# Fitting a nanobody to a helix-turn-helix protein

Just beyond the end of a helix in the target, a DNA-binding helix-turn-helix protein from Corynebacterium, lies a glycine, a residue with only backbone to offer a partner.

Target sequence: MDEQGIIPTLSLQQRMRIAREHLGLTQAKMARQIGISRATYASTEQGVRQPRPEELATLAAVTGISQHWLETGEMEKGEQ

Starting nanobody: QVQLVESGGGLVQAGGSLRLSCAASGFTSPIRYTAWFRRAPGKEREFVAAIDARSGRPFYTDSVKGRFTISRDHAKNTVSLQMNSLRPEDTAVYYCATNVNGLTYSYWGQGTRVTVSA

Folding the sequences together gives this model.
């Protein structure tokens, strides 16, 4: 799919934040859902720590947001 | 018309079990996730469990791991939540939700009440 106009590129960390805030969840609540500490989650959203694949899969399942989009910034074919 | 219908709620004593079911009908696109959420009085809705329809992989919030099991019956297009070792803290209205577009949970049932007495 071709873009129309200019859309800024989002980082993995920004996409995680968007997914979390879309559901109105605090970092503490999201961390609890994933099974990691709030401090570890905060470090992940800051880019200090890389999320594990299973953490992104859980975040996707909790939010309903595409794991592929979280990982890549791109939508899978047929996800639109 | 798209419908999600929950069933299986009720009153049970602590330590008991209940099995919730979510029957899906009317979907024209493949379901990606089916999930259970719950809302206790005065609290925000929280995630309980989900199943990925493509892989069958389950996901659970920490407080229910080892006690709840989510499963899918392909023949009846239903998703079930087996809830064992129930605690009073599990008291809530349980909602079934599905995601077909990969962007968020768009379809929700009306909920089934679970009450766990001490």

All structures and outcomes here were computed, and none was checked by experiment. Numbering runs sequentially along each chain, without an antibody scheme.

That glycine, Gly64, initially met Asn99 and Tyr105 of the binder's third binding loop, CDR3. Binder Tyr33, Phe47 and Phe59 lay against the preceding target helix. Each step mutated the parent, meaning the best binder so far.

## Step 1: Aspartate in place of Asn99

Asn99 hydrogen-bonded to the backbone of target Gly64. With aspartate, the modelled interface improved, and the mutation was kept. Asp99 merely rested against Gly64, but binder Phe37 gained contact with target Leu23, and binder Thr104 with target Ile65. This added packing may have outweighed the lost bond.

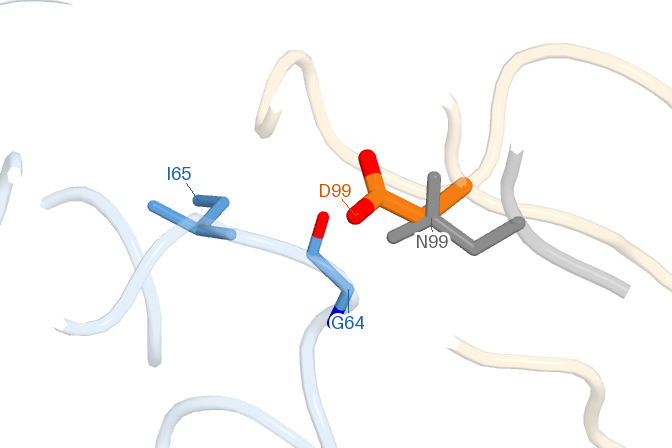
Aspartate (orange) in place of Asn99 (gray), with target Gly64 and Ile65 (blue). The close-ups each come from a single predicted structure, whose polar contacts are dashed; the text goes by what most predictions agree on, which may be fewer bonds.

## Step 2: Serine in place of Asp99

Asp99 lay against target Gly64. The serine variant was predicted to bind better and became the parent. Ser99 both touched Gly64 and hydrogen-bonded to its backbone, suggesting that a short hydroxyl side chain suited this close approach. Binder Glu44 gained a salt bridge to target Lys29, although binder Gly102 and Thr104 lost backbone hydrogen bonds.

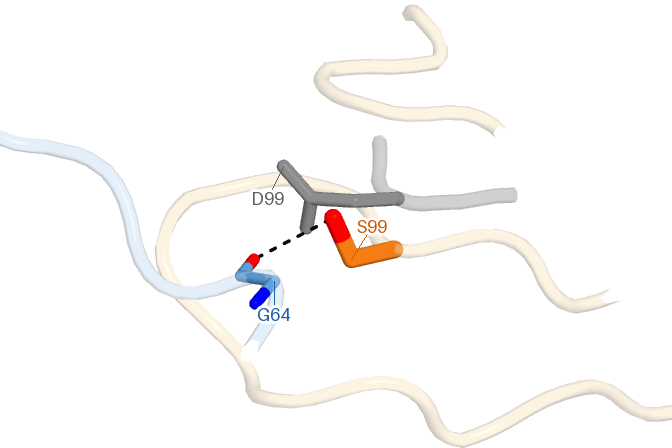
Serine in place of Asp99, beside target Gly64.

## Step 3: Serine in place of Arg32, glycine in place of Thr104

Arg32 in CDR1 touched target Ser66, while Thr104 in CDR3 contacted target His22 and Ile65 and hydrogen-bonded to the Thr63 backbone. The predicted effect was positive, and both mutations were carried forward.

Ser32 made no lasting contact. Gly104 formed a backbone-to-backbone hydrogen bond with target Gly64, as did binder Gly102 with target Ser66. Glycine may have let the backbones pair more closely, but neither mutation was tested alone.

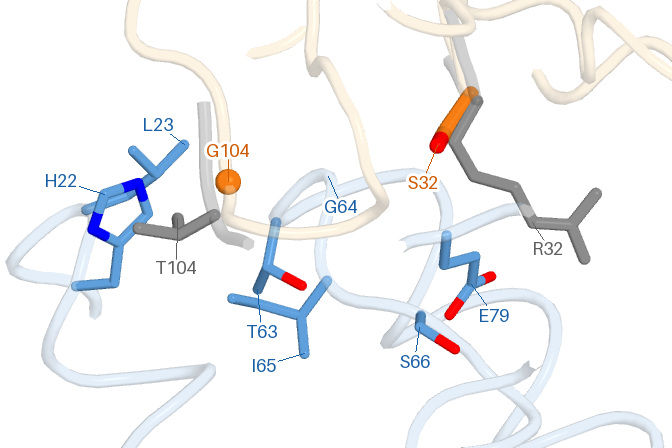
Serine in place of Arg32 and glycine in place of Thr104, with target residues including His22, Gly64 and Ser66.

## Step 4: Valine in place of Phe59, arginine in place of Gly104

Phe59 in CDR2 covered target Ala57, Thr58 and Ala61, and Gly104 paired with target Gly64. The modelled interface deteriorated sharply, so the parent stayed.

Val59 kept the same partners, while Arg104 traded the backbone bond for a hydrogen bond to target His22 and packing on His22 and Leu23. Binder Phe37, Ala50 and Thr61 lost contacts, suggesting a shift that either mutation could have caused.

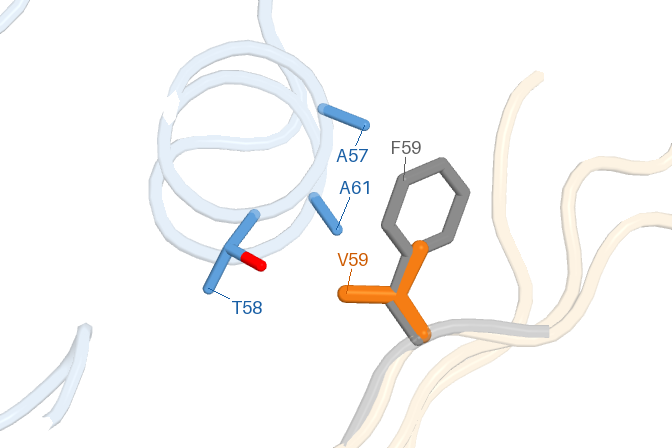
Valine in place of Phe59 near target Ala57, Thr58 and Ala61, with the parent laid onto the new pose.

## Step 5: Tyrosine in place of Gly104

Gly104, the backbone partner of target Gly64, was now mutated alone. The variant was predicted to bind worse and was dropped. Tyr104 lay against target His22 and Ile65, but its ring apparently could not compensate for the lost backbone bond.

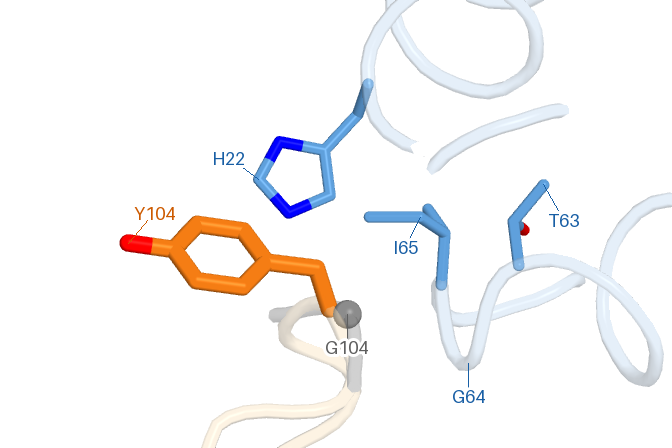
Tyrosine in place of Gly104, with target His22, Thr63, Gly64 and Ile65.

## Step 6: Tyrosine in place of Ser99

Ser99 hydrogen-bonded to the backbone of target Gly64. Tyrosine had a strongly negative predicted effect and was rejected. The binder could no longer be placed reliably, probably because a ring needed more room than this position offered.

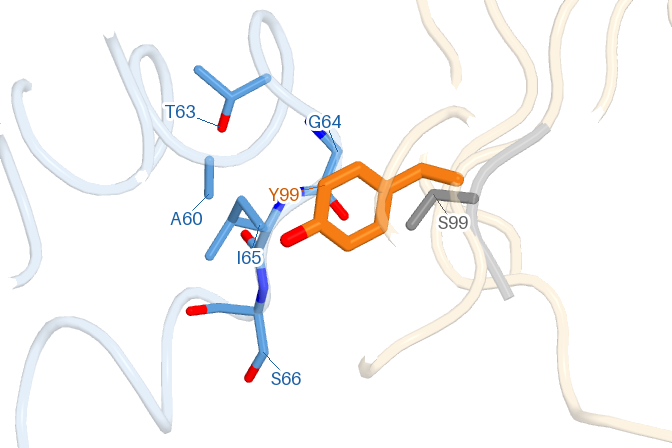
Tyrosine in place of Ser99, laid onto the parent's pose near target Ala60 and Thr63 to Ser66.

## Step 7: Serine in place of Leu103

Leu103 in CDR3 only grazed target His22, Gly64, Ile65 and Met75. Predicted binding hardly changed, and leucine stayed. Ser103 brushed the same residues except Met75, so the position seemed to contribute little. Binder Pro30 gained contact with target Gln80, while binder Asn101 left target Glu79.

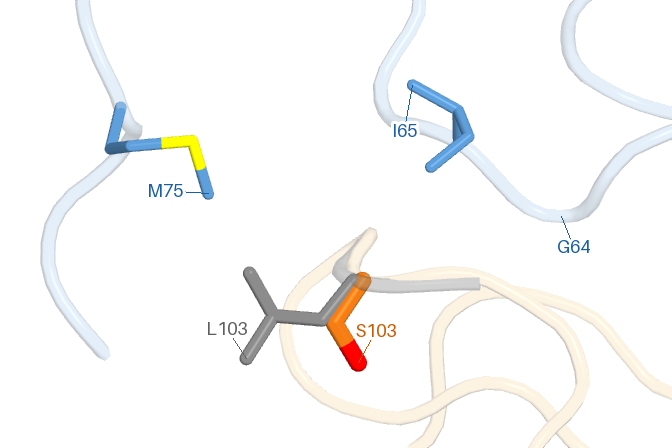
Serine in place of Leu103, with target Gly64, Ile65 and Met75.

## Step 8: Tyrosine in place of Pro30, leucine in place of Ser99

Pro30 in CDR1 lightly touched target Gly78, and Ser99 bonded to target Gly64. Predicted to bind far worse, the variant was discarded. It had no dependable pose. Leucine's bulk and lack of a hydroxyl offered a plausible cause, though Tyr30 may have contributed.

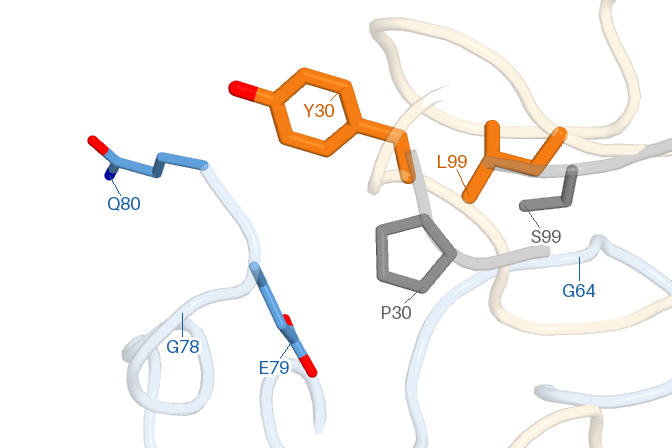
Tyrosine in place of Pro30 and leucine in place of Ser99, with target Gly64 and Gly78 to Gln80.

## Step 9: Lysine in place of Tyr105

Tyr105 in CDR3 lay along target Val62, Thr63 and Gly64, hydrogen-bonded to the Ala61 backbone, and used its own backbone to bond with target His22. With lysine the modelled interface deteriorated severely, and tyrosine was retained. No reliable pose emerged. A flexible, charged chain presumably could not replace a flat ring tipped with a hydroxyl.

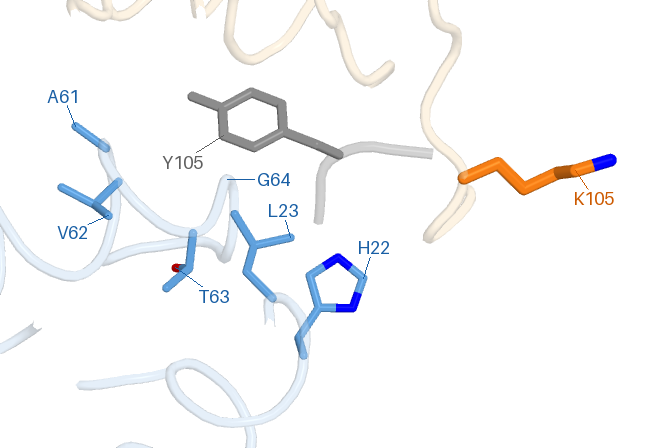
Lysine in place of Tyr105, laid onto the parent's pose near target His22, Leu23 and Ala61 to Gly64.

## Step 10: Glycine in place of Arg54, phenylalanine in place of Leu103

Arg54 in CDR2 formed a salt bridge with target Glu76, while Leu103 made only glancing contacts. The predicted effect was about neutral, and neither mutation was kept. Gly54 had no steady partner, Phe103 settled against target Met75, and binder Asn101 lost target Glu79. Either both mutations mattered little or their effects cancelled.

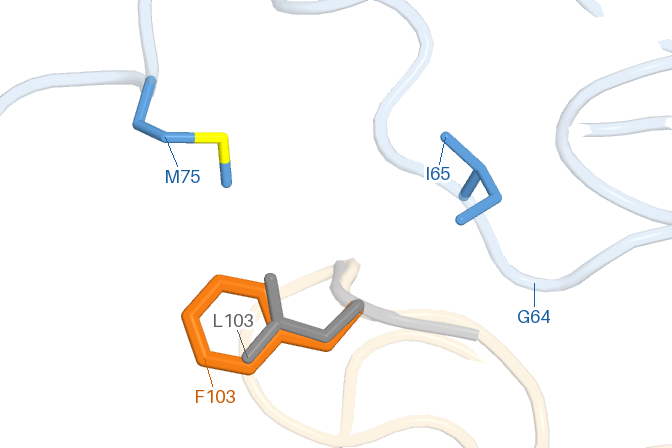
Phenylalanine in place of Leu103, with target Gly64, Ile65 and Met75.

## Step 11: Valine in place of Ala50

Ala50 in CDR2 sat against target Ala61. The valine variant was predicted to bind worse and was set aside. Val50 still touched Ala61, but its branched side chain may have crowded the helix. Binder Asn101 again lost target Glu79.

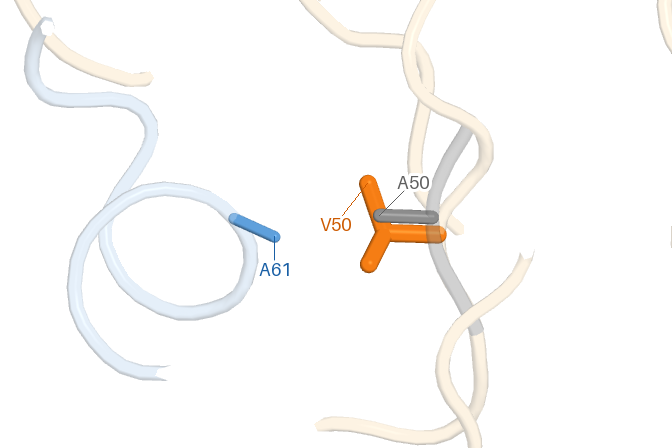
Valine in place of Ala50, beside target Ala61.

## Step 12: Asparagine in place of Arg54

Arg54, paired with target Glu76, was this time mutated alone. The modelled interface held about level, and the parent stood. Asn54 made no persistent contact, implying that the salt bridge added little, as is common when water competes for the charges.

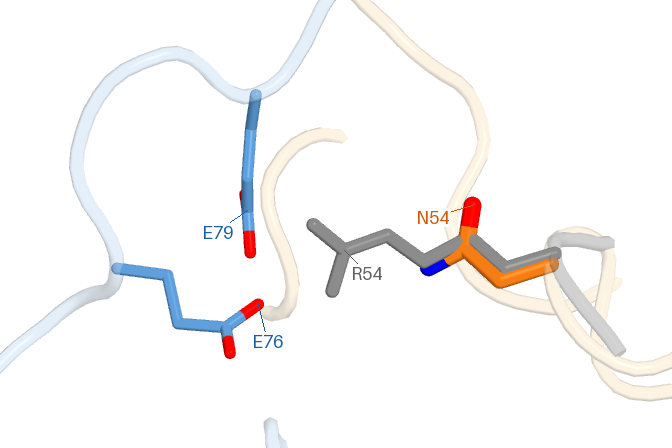
Asparagine in place of Arg54, with target Glu76 and Glu79.

## Step 13: Tyrosine in place of Ala50

Ala50 met target Ala61 with just a methyl side chain. The predicted effect of tyrosine was strongly negative, so alanine remained. Tyr50 touched Ala61, but binder Tyr33 lost target Ala60 and Ala61, and binder Thr61 its hydrogen bond to target Gln33. Despite new packing by binder Glu44 and Phe47, the trend from alanine through valine to tyrosine suggested that bulk here displaced useful contacts.

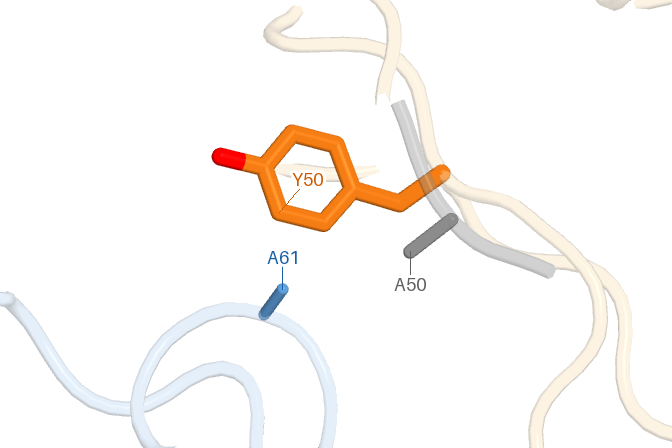
Tyrosine in place of Ala50, beside target Ala61.

## Step 14: Threonine in place of Ser99

Ser99 both touched and hydrogen-bonded to target Gly64. The modelled interface deteriorated with threonine, which was not kept. Thr99 retained the packing without the bond, while binder Tyr33 lost Gly64 and binder Asn101 lost target Glu79. Even an extra methyl group seemed enough to misalign the hydroxyl.

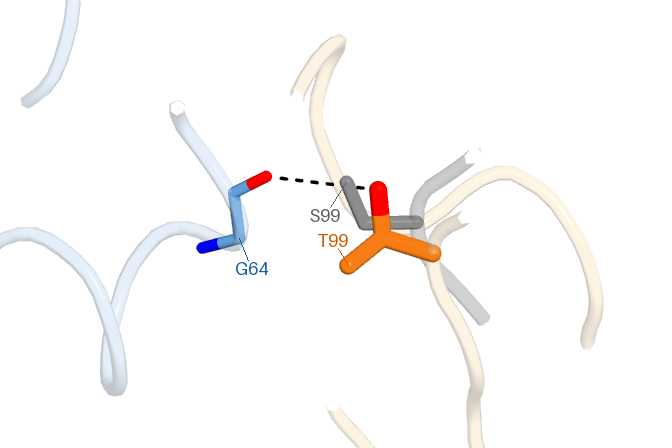
Threonine in place of Ser99, beside target Gly64.

## Step 15: Methionine in place of Tyr33, glutamine in place of Gly104

Tyr33 in CDR1 spanned target Ala60, Ala61 and Gly64, and Gly104 bonded to the Gly64 backbone. The variant was predicted to bind much worse and was rejected.

Met33 lost Ala60. Gln104 gave up the backbone bond, instead hydrogen-bonding to target His22 and touching His22 and Ile65. Either loss could have mattered.

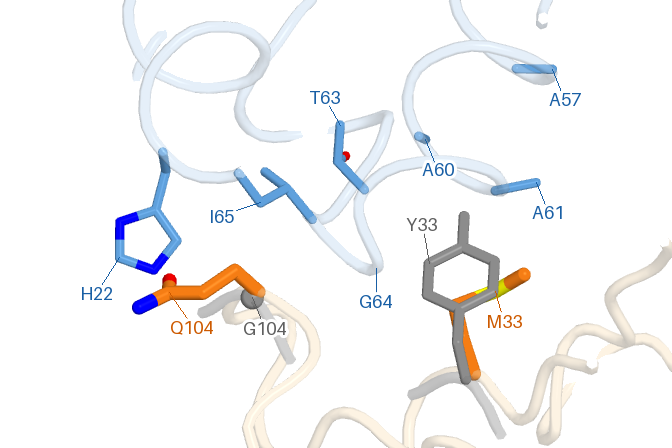
Methionine in place of Tyr33 and glutamine in place of Gly104, with target residues including His22, Ala60, Ala61 and Gly64.

## Step 16: Leucine in place of Tyr33, threonine in place of Gly104

Tyr33 covered target Ala60, Ala61 and Gly64, the last also being Gly104's partner. The predicted effect was negative, leaving the parent unchanged.

Leu33 reached only Gly64, and target Ala61 lost binder Ala50 while gaining binder Tyr105. Thr104 preserved the backbone bond and added contacts with target His22, Thr63 and Ile65. This pointed toward the missing ring as a cause, without isolating it.

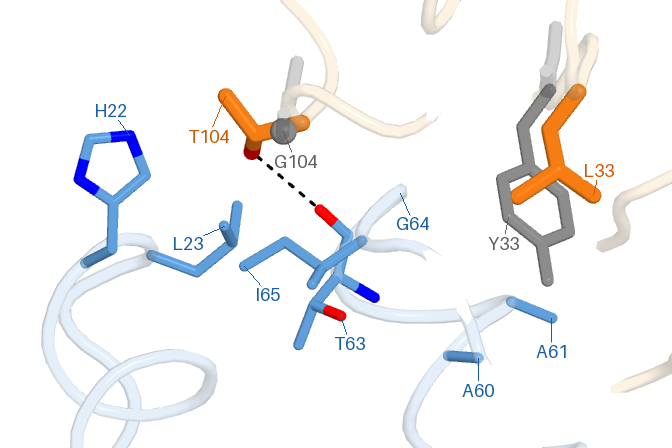
Leucine in place of Tyr33 and threonine in place of Gly104, with target residues including His22, Ala61, Thr63 and Gly64.

## Step 17: Isoleucine in place of Phe59

Phe59 rested on target Ala57, Thr58 and Ala61. With isoleucine the nanobody was predicted to bind worse, so phenylalanine stayed. Ile59 missed Ala57, and binder Phe37, Ala50 and Thr61 lost contacts, as in step 4. The ring probably helped seat the neighbouring binder surface.

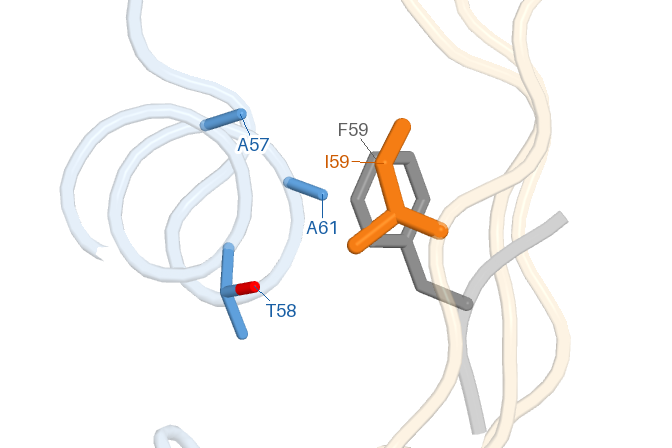
Isoleucine in place of Phe59, with target Ala57, Thr58 and Ala61.

## Step 18: Serine in place of Asn101

Asn101 in CDR3 leaned on target Glu79. Serine left predicted binding essentially unchanged and was not adopted. Ser101 hydrogen-bonded to the Glu79 backbone, apparently an even exchange.

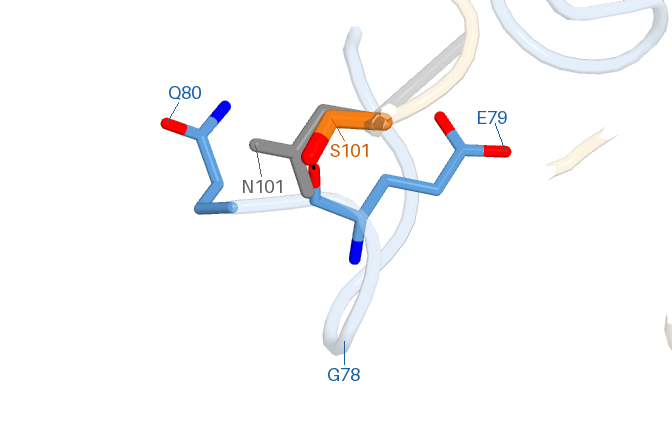
Serine in place of Asn101, with target Gly78, Glu79 and Gln80.

## The resulting design and the target's preferences

The best design came from step 3, with serine in place of Arg32, serine in place of Asn99 and glycine in place of Thr104. Its interface was modelled with confidence, and it was predicted to bind far better than the start.

Final sequence: QVQLVESGGGLVQAGGSLRLSCAASGFTSPISYTAWFRRAPGKEREFVAAIDARSGRPFYTDSVKGRFTISRDHAKNTVSLQMNSLRPEDTAVYYCATSVNGLGYSYWGQGTRVTVSA

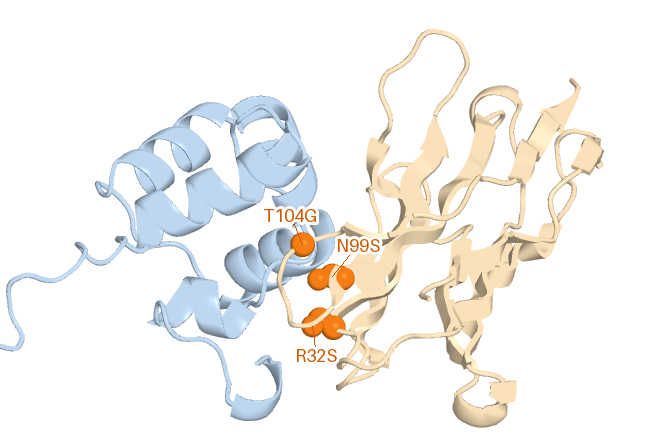
The final complex, with the target pale blue, the binder pale orange and side chains that differ from the start as orange spheres.

The predictions favored small binder residues against the backbone of target Gly64. Serine did best at position 99, where it supplied a hydrogen bond with little bulk. Every variant replacing Gly104 fared worse, although only tyrosine was tested alone. Binder Gly102 extended the backbone pairing to target Ser66.

Along the target helix from Ala57 to Thr63, the predictions favored aromatic rings at binder Phe59, Tyr105 and, less certainly, Tyr33, together with a small Ala50. Framework residues Phe37, Glu44, Phe47 and Thr61 also made contacts but were never varied. Binder positions 54, 101 and 103 tolerated the mutations tried.

The predictions argued against adding bulk at binder positions 50, 99 or 104, removing the rings that covered the helix, or trading the backbone bond at position 104 for side-chain contacts.